The target is a DinB-like domain-containing protein from Planctomycetota, and the sequence shown may be just one domain of it. The site is mostly helical, with hydrophobic Leu52, Ala98 and Val99 set among acidic and basic side chains.

Target sequence: MDVAWMMDRLERFPPVLMALLDSCSQEDALWRPNDDDWSILEIVCHLTDEDLDDFGTRLRLLLESPESDWPKIDPQAAVTERQYRERNLQTTLREFVAVRRTKIGWLRTMVDADYEVEARHPALNHPEHGTMSAGALLASWCAHDALHLRQVAHRLHQLTDFRAGDHDIGYAGDW

The binder is a nanobody, numbered sequentially along its chain rather than by an antibody scheme.

Starting binder: QVQLQESGGGLVQPGGSLRLSCAASGTTDRIEIMGWYRQAPGKERELVASIAKDGSTDYAESVEGRFTISRDNVKNTLYLQMNSLKPEDTAMYYCRDIRYGSWGQGTQVTVSS

Predicted structure:
């Protein structure tokens, strides 16, 4: 696996998200298509917290202390407990940039680490693999950015449809 | 719940120094990353510097090399050492628990000739 390529992807992602959302109003950032879906603001808060609680922390534990138990995470509980809907979008985007930079700063010192090292925690048994390697966790971190970028794009598509009122947007194609 | 209280603001001449403090109380064991923010009149609040529990830091370009963020995990206190102050640094400065979104009340820094 090209570890440097993965690290470059992680480093380049927050500016892309900032550029995508630089003109997004606070009202639009809070908009949910229904009560069960996250708004754009909540997605950005989630990305920030996953750097802190999941990928950043778990990858560090795996590379530095592979026998350590992983802390539990609950992304749905964080929405309320960490007051996501009370936050400002532009502030949160800058926080995401800052948090990602601190994690990348550490991660760059680990380019020559053993990415074949595996976590053996019972809650992490993947049906296809049975364990998780540091390489798989790093690659999953990059993939997680892409999945949430798609989710943000979906919210923007839904928001455009909402703001179009009676004008049909089907000419652009189906999501 | 974490309560945050800033102190150390004041009036200083250009080129001078100030040290801001932010005392955290309450459930401080849950704090992972803290930041200093500032808001000049008519401007949006901006992140100036952040520090994680492990000591990792990040700085806004406008203050890098002049400001130093630090934390004392025993006293649960966040610091901002502000050197080579410029009139453009004039703002209300706020401490924040980034993970949970808590703000302090702010402390005013005024850099005036």

Every structure and binding outcome here comes from computation, not experiment. Each design is compared with the working design, the best so far, which begins as the starting binder.

## Design 1: Ser50Tyr, Tyr59Phe and Gly101Arg

If these three mutations went into the binder, would the complex be more or less stable?

Prediction: Far less stable. In CDR2, Tyr50 presses on target Ala98, which serine only grazed, while Phe59 loses a faint contact with target Arg101. In CDR3, the binder's new arginine meets target Arg87, positive against positive. The binder shifts, gaining a salt bridge from Glu32 to target Lys103 but losing one from Asp54 to target Arg60. Crowding and repulsion may both contribute, and the starting binder stays.

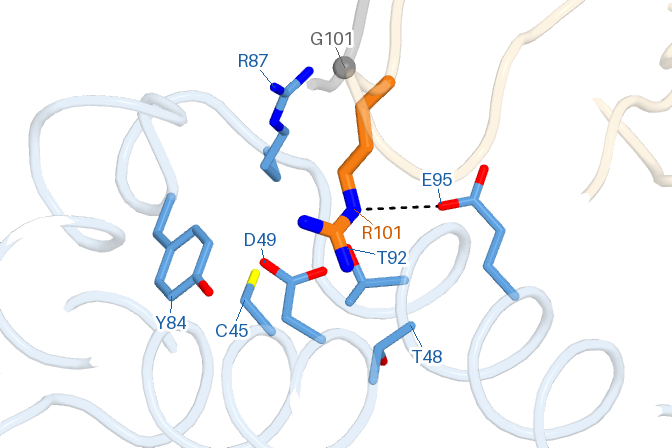
Gly101Arg near target Arg87 and Glu95, with the old side chain gray, the new one orange and target residues blue. Here and below, any dashes link polar atoms that lie close in one sampled model; some don't hold up in repeat predictions, and the text doesn't count them.

## Design 2: Ser56Tyr, Arg96Pro and Ile98Arg

Do these mutations make the binder–target association less stable?

Prediction: Yes, much less stable. Tyr56 in CDR2 adds target Arg101 to serine's contact with Thr102. In CDR3, Pro96 gives up the salt bridge to target Glu95. Arg98 forms its own bridge to Glu95, but lies near positive target Arg87. The binder moves, and proline may distort the loop, though no single mutation can be blamed. None is kept.

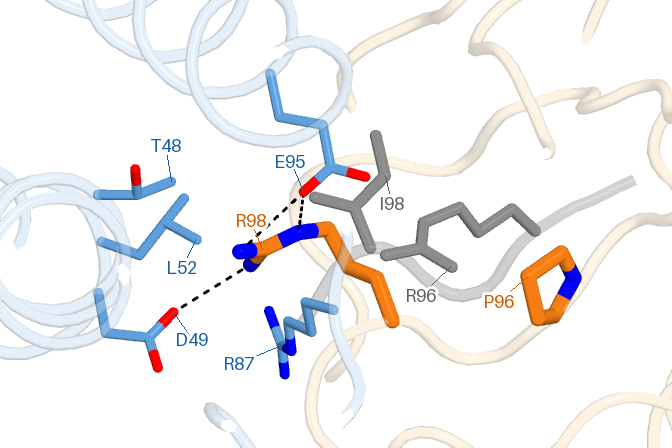
Ile98Arg and Arg96Pro near target Arg87 and Glu95.

## Design 3: Glu32Ile

If we make Glu32Ile, do we lose affinity?

Prediction: Yes, affinity falls. Both side chains at this CDR1 position only brush target Leu52, so the hydrophobic one gains no packing. Binder Glu44 picks up a salt bridge to target Arg94, and the contacts leave the decline unexplained. Glu32 stays.

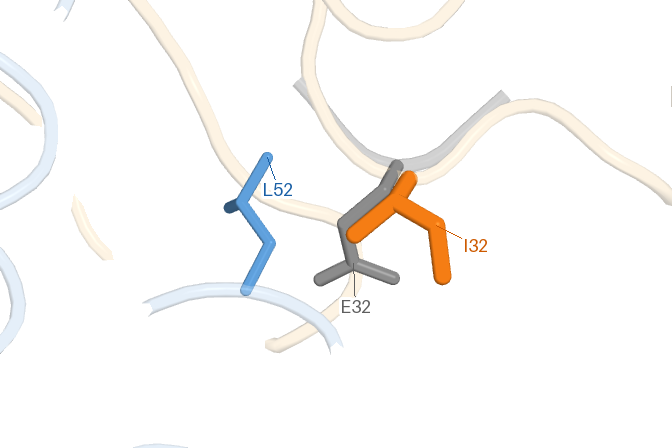
Glu32Ile beside target Leu52.

## Design 4: Arg99Lys

Does Arg99Lys sacrifice binding strength?

Prediction: No, strength improves. Lysine preserves this CDR3 position's salt bridge to target Asp53, its backbone hydrogen bond to Arg87 and its contact with the like-charged Arg82. It also packs against target Leu52, which may explain the gain. Lys99 enters the working design.

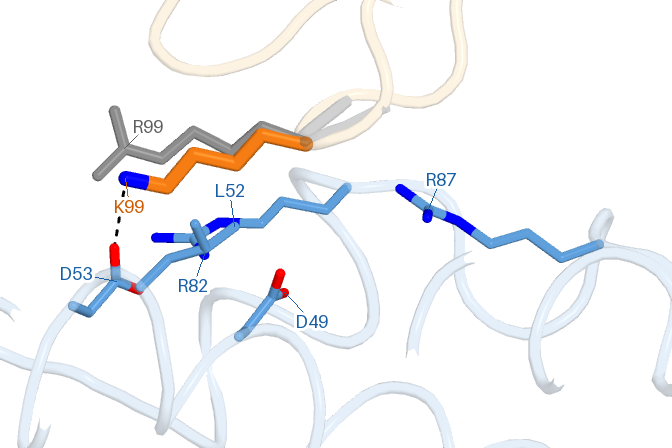
Arg99Lys among target Asp49, Leu52, Asp53, Arg82 and Arg87.

## Design 5: Glu32Ile with Lys99

Would Glu32Ile make the binder better now that Lys99 is present?

Prediction: Probably not; it looks far worse. Glu32 now rests against target Leu52, close to negative Asp53. Isoleucine removes that like-charge pairing but hardly reaches Leu52, and binder Ser56 loses target Thr102. The lost packing may outweigh any electrostatic relief, and the mutation is dropped.

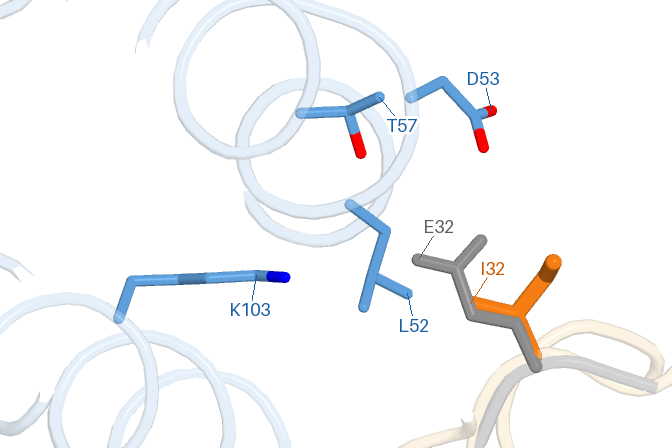
Glu32Ile near target Leu52, Asp53 and Lys103.

## Design 6: Glu32Pro

If Glu32Pro went into the binder, would the complex be more or less stable?

Prediction: Far less stable. Glutamate leans on target Leu52, whereas the proline variant cannot be placed reliably, so its contacts are unknown. Proline restricts the backbone and might bend CDR1 unfavorably. The working design is unchanged.

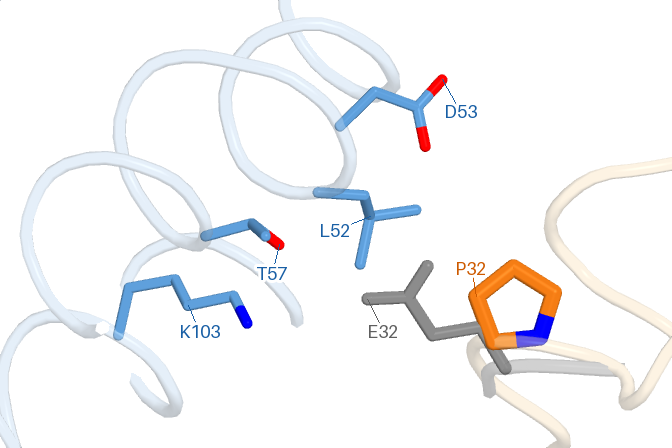
Glu32Pro with target Leu52, Asp53 and Lys103.

## Design 7: Ile33Asn

Does Ile33Asn make the association less stable?

Prediction: Yes, it becomes less stable. Ile33 in CDR1 spans target Leu52 and Val99, but asparagine reaches only Leu52. Binder Asp54 gains a salt bridge to target Lys103, while binder Lys99 loses its bridge to Asp53 and Ser56 leaves Thr102. A polar amide seems a poor match for this hydrophobic patch, and Ile33 stays.

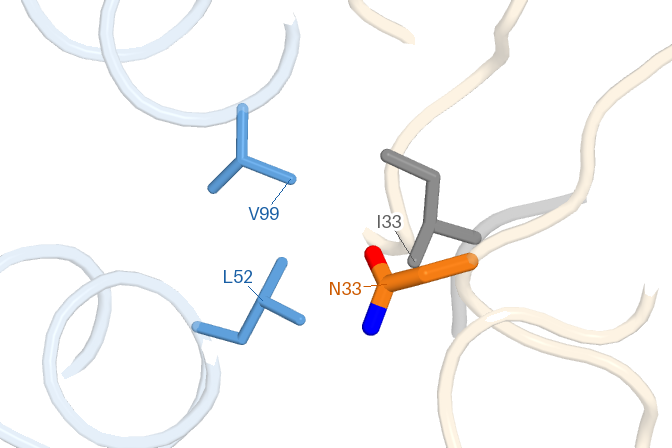
Ile33Asn facing target Leu52 and Val99.

## Design 8: Glu32Asp

If we make Glu32Asp, do we lose affinity?

Prediction: No, affinity is about the same. The shorter aspartate stops packing on target Leu52 and remains near Asp53. This suggests that acidic character matters more here than the Leu52 contact, so lost packing alone is unlikely to explain isoleucine's results. With no gain, Glu32 remains.

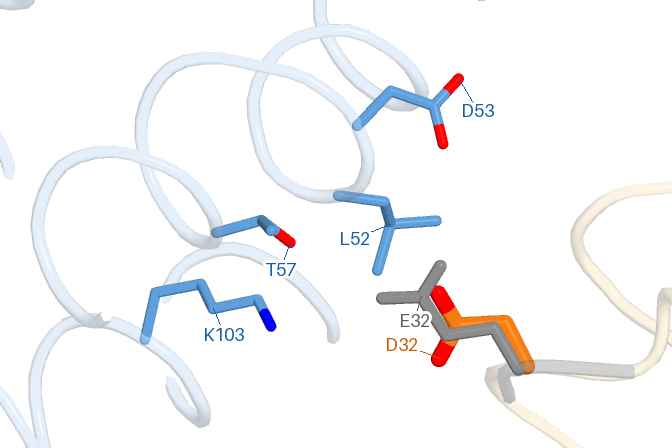
Glu32Asp near target Leu52, Asp53 and Lys103.

## Design 9: Thr57Ala, Ile98Phe and Lys99Arg

Do these mutations sacrifice binding strength?

Prediction: No, strength improves. Ala57 in CDR2 gives up a marginal contact with target Thr102, which binder Ser56 also loses. Phe98 keeps isoleucine's backbone hydrogen bond to target Arg87 and its packing on Glu95, and extends to Val99. The restored Arg99 still pairs with target Asp53 but lacks lysine's Leu52 contact, while framework Tyr37 picks up packing on target Thr91.

The ring's wider hydrophobic reach is a plausible cause, but its effect is not isolated. All three mutations carry forward.

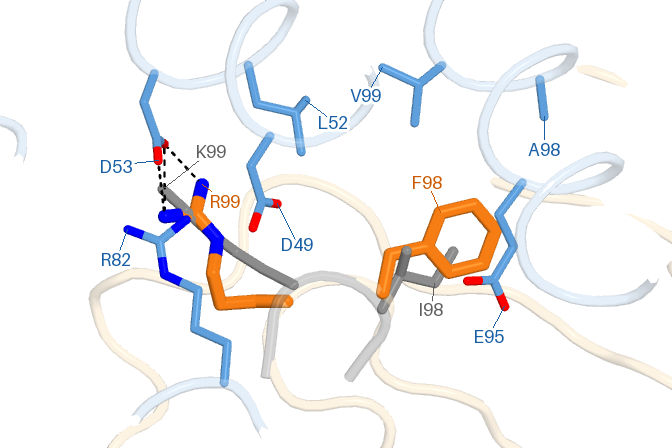
Lys99Arg and Ile98Phe near target Asp49, Asp53, Glu95 and Val99.

## Design 10: Glu32Ile with Phe98

Would Glu32Ile make this working design better?

Prediction: Probably not; it looks worse. This time isoleucine packs on target Leu52 just as glutamate does, and binder Glu44 again bridges to target Arg94. The contacts offer no clear cause. The acid may benefit from nearby target Lys103, although it forms no steady salt bridge in the working design. Glu32 is retained.

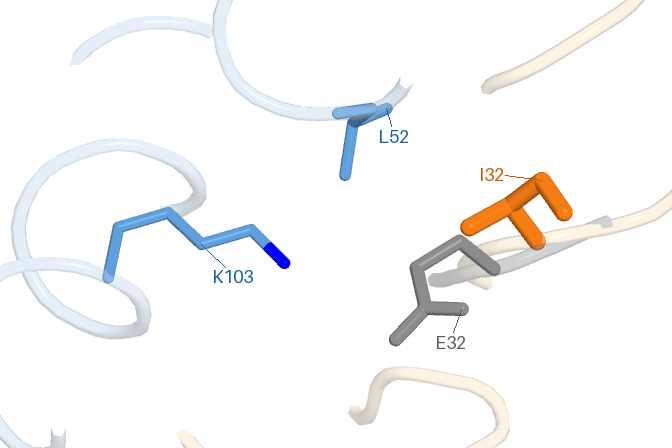
Glu32Ile near target Leu52 and Lys103.

## Design 11: Ser50Arg

If Ser50Arg went into the binder, would the complex be more or less stable?

Prediction: Far less stable. Serine lightly touches target Ala98, but with arginine no trustworthy binding arrangement emerges. There may be too little room for a long, charged side chain. Ser50 stays.

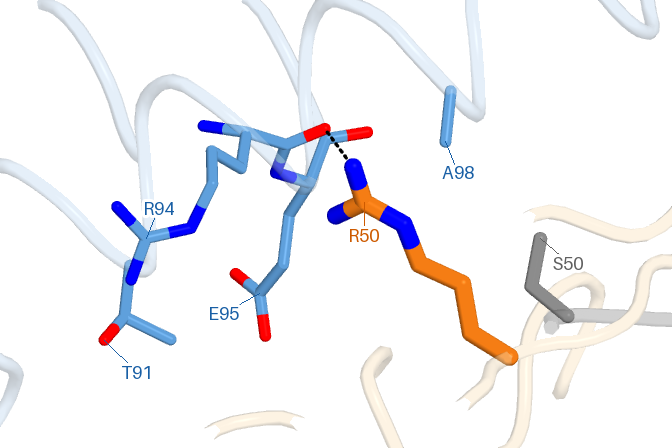
Ser50Arg with target Arg94, Glu95 and Ala98.

## Design 12: Ile33Phe

Does Ile33Phe make the association less stable?

Prediction: No, it becomes more stable. Phenylalanine keeps isoleucine's contacts with target Leu52 and Val99 and adds Thr102. Taken with the asparagine result, this suggests that the patch rewards broad hydrophobic coverage. Phe33 joins the working design.

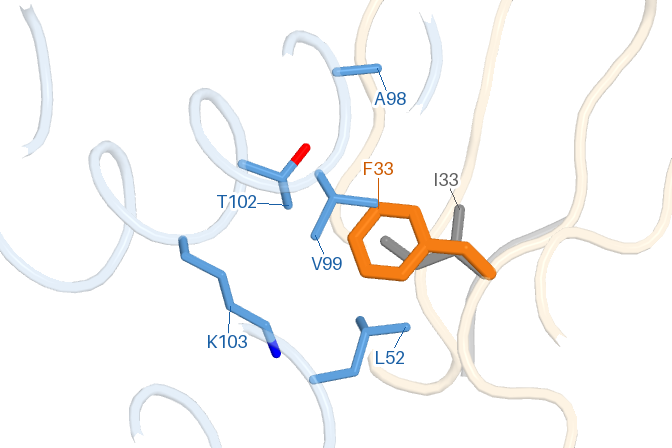
Ile33Phe against target Leu52, Val99 and Thr102.

## Design 13: Ser50Leu

If we make Ser50Leu, do we lose affinity?

Prediction: Yes, affinity falls sharply. Leucine packs on target Ala98 more closely than serine does, but binder Arg99 loses a salt bridge that it makes to target Asp49 in the working design. Tyrosine, arginine and leucine differ chemically yet all outsize serine, which points to crowding, though tyrosine was not tried alone. Leu50 is set aside.

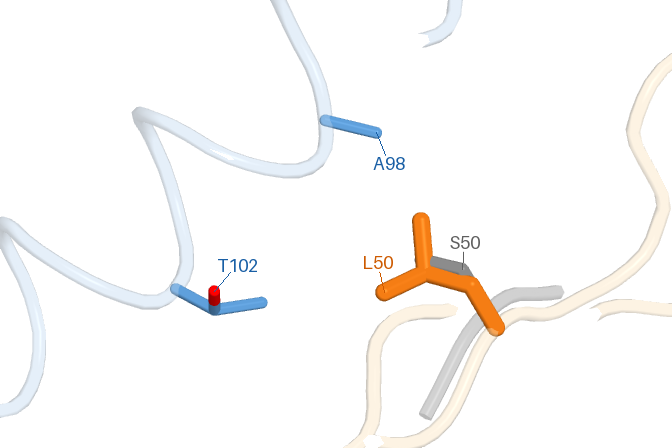
Ser50Leu beside target Ala98 and Thr102.

## Design 14: Glu32Asp with Phe33

Does Glu32Asp sacrifice binding strength alongside Phe33?

Prediction: No, strength is roughly preserved. Glutamate's packing on target Leu52 fades to a light touch with aspartate. Once again the two acids appear interchangeable, and Glu32 stays.

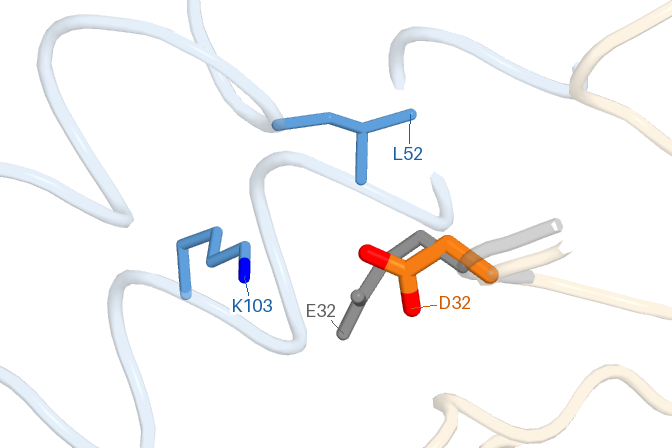
Glu32Asp beside target Leu52 and Lys103.

## Design 15: Asp58Tyr

Would Asp58Tyr make the binder better?

Prediction: Probably not; it looks worse. Asp58 in CDR2 both packs against target Arg101 and forms a salt bridge with it. Tyrosine keeps the packing and adds target Ala98, but cannot supply the negative charge. The extra contact apparently does not repay the lost bridge, so Asp58 remains.

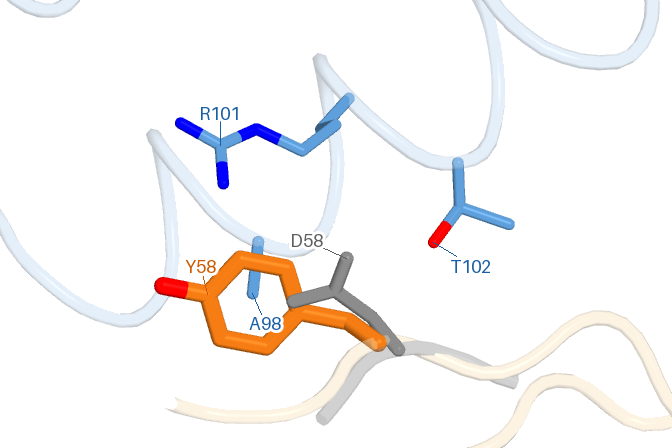
Asp58Tyr near target Ala98, Arg101 and Thr102.

## What the target wants

The best design overall is Design 12, which differs from the start by Ile33Phe, Thr57Ala and Ile98Phe. It is predicted to bind far better than the starting binder, with a confidently modelled interface.

Final binder: QVQLQESGGGLVQPGGSLRLSCAASGTTDRIEFMGWYRQAPGKERELVASIAKDGSADYAESVEGRFTISRDNVKNTLYLQMNSLKPEDTAMYYCRDFRYGSWGQGTQVTVSS

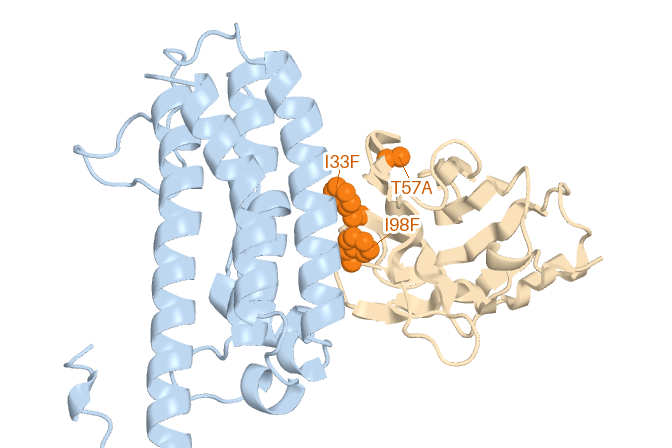
The whole final complex, with the target pale blue, the binder pale orange and side chains that differ from the start as orange spheres.

The predictions favor large hydrophobic side chains around target Val99. Binder Phe33 covers Leu52, Val99 and Thr102, and Phe98 lies against Glu95 and Val99, although its benefit is seen only alongside other mutations.

They also favor matched charges around that patch: binder Asp58 for target Arg101, and a basic residue at binder position 99 for target Asp53, with the final arginine also reaching Asp49. Binder Asp54 pairs with target Arg60, binder Arg96 and Tyr37 hold Glu95, and Tyr100 rests on Arg82, but none of these four is tested alone.

Finally, the predictions favor a small residue at binder position 50 and either acid at 32. They argue against bulk at 50, isoleucine or proline at 32, asparagine at 33, and trading the salt bridge at 58 for aromatic packing.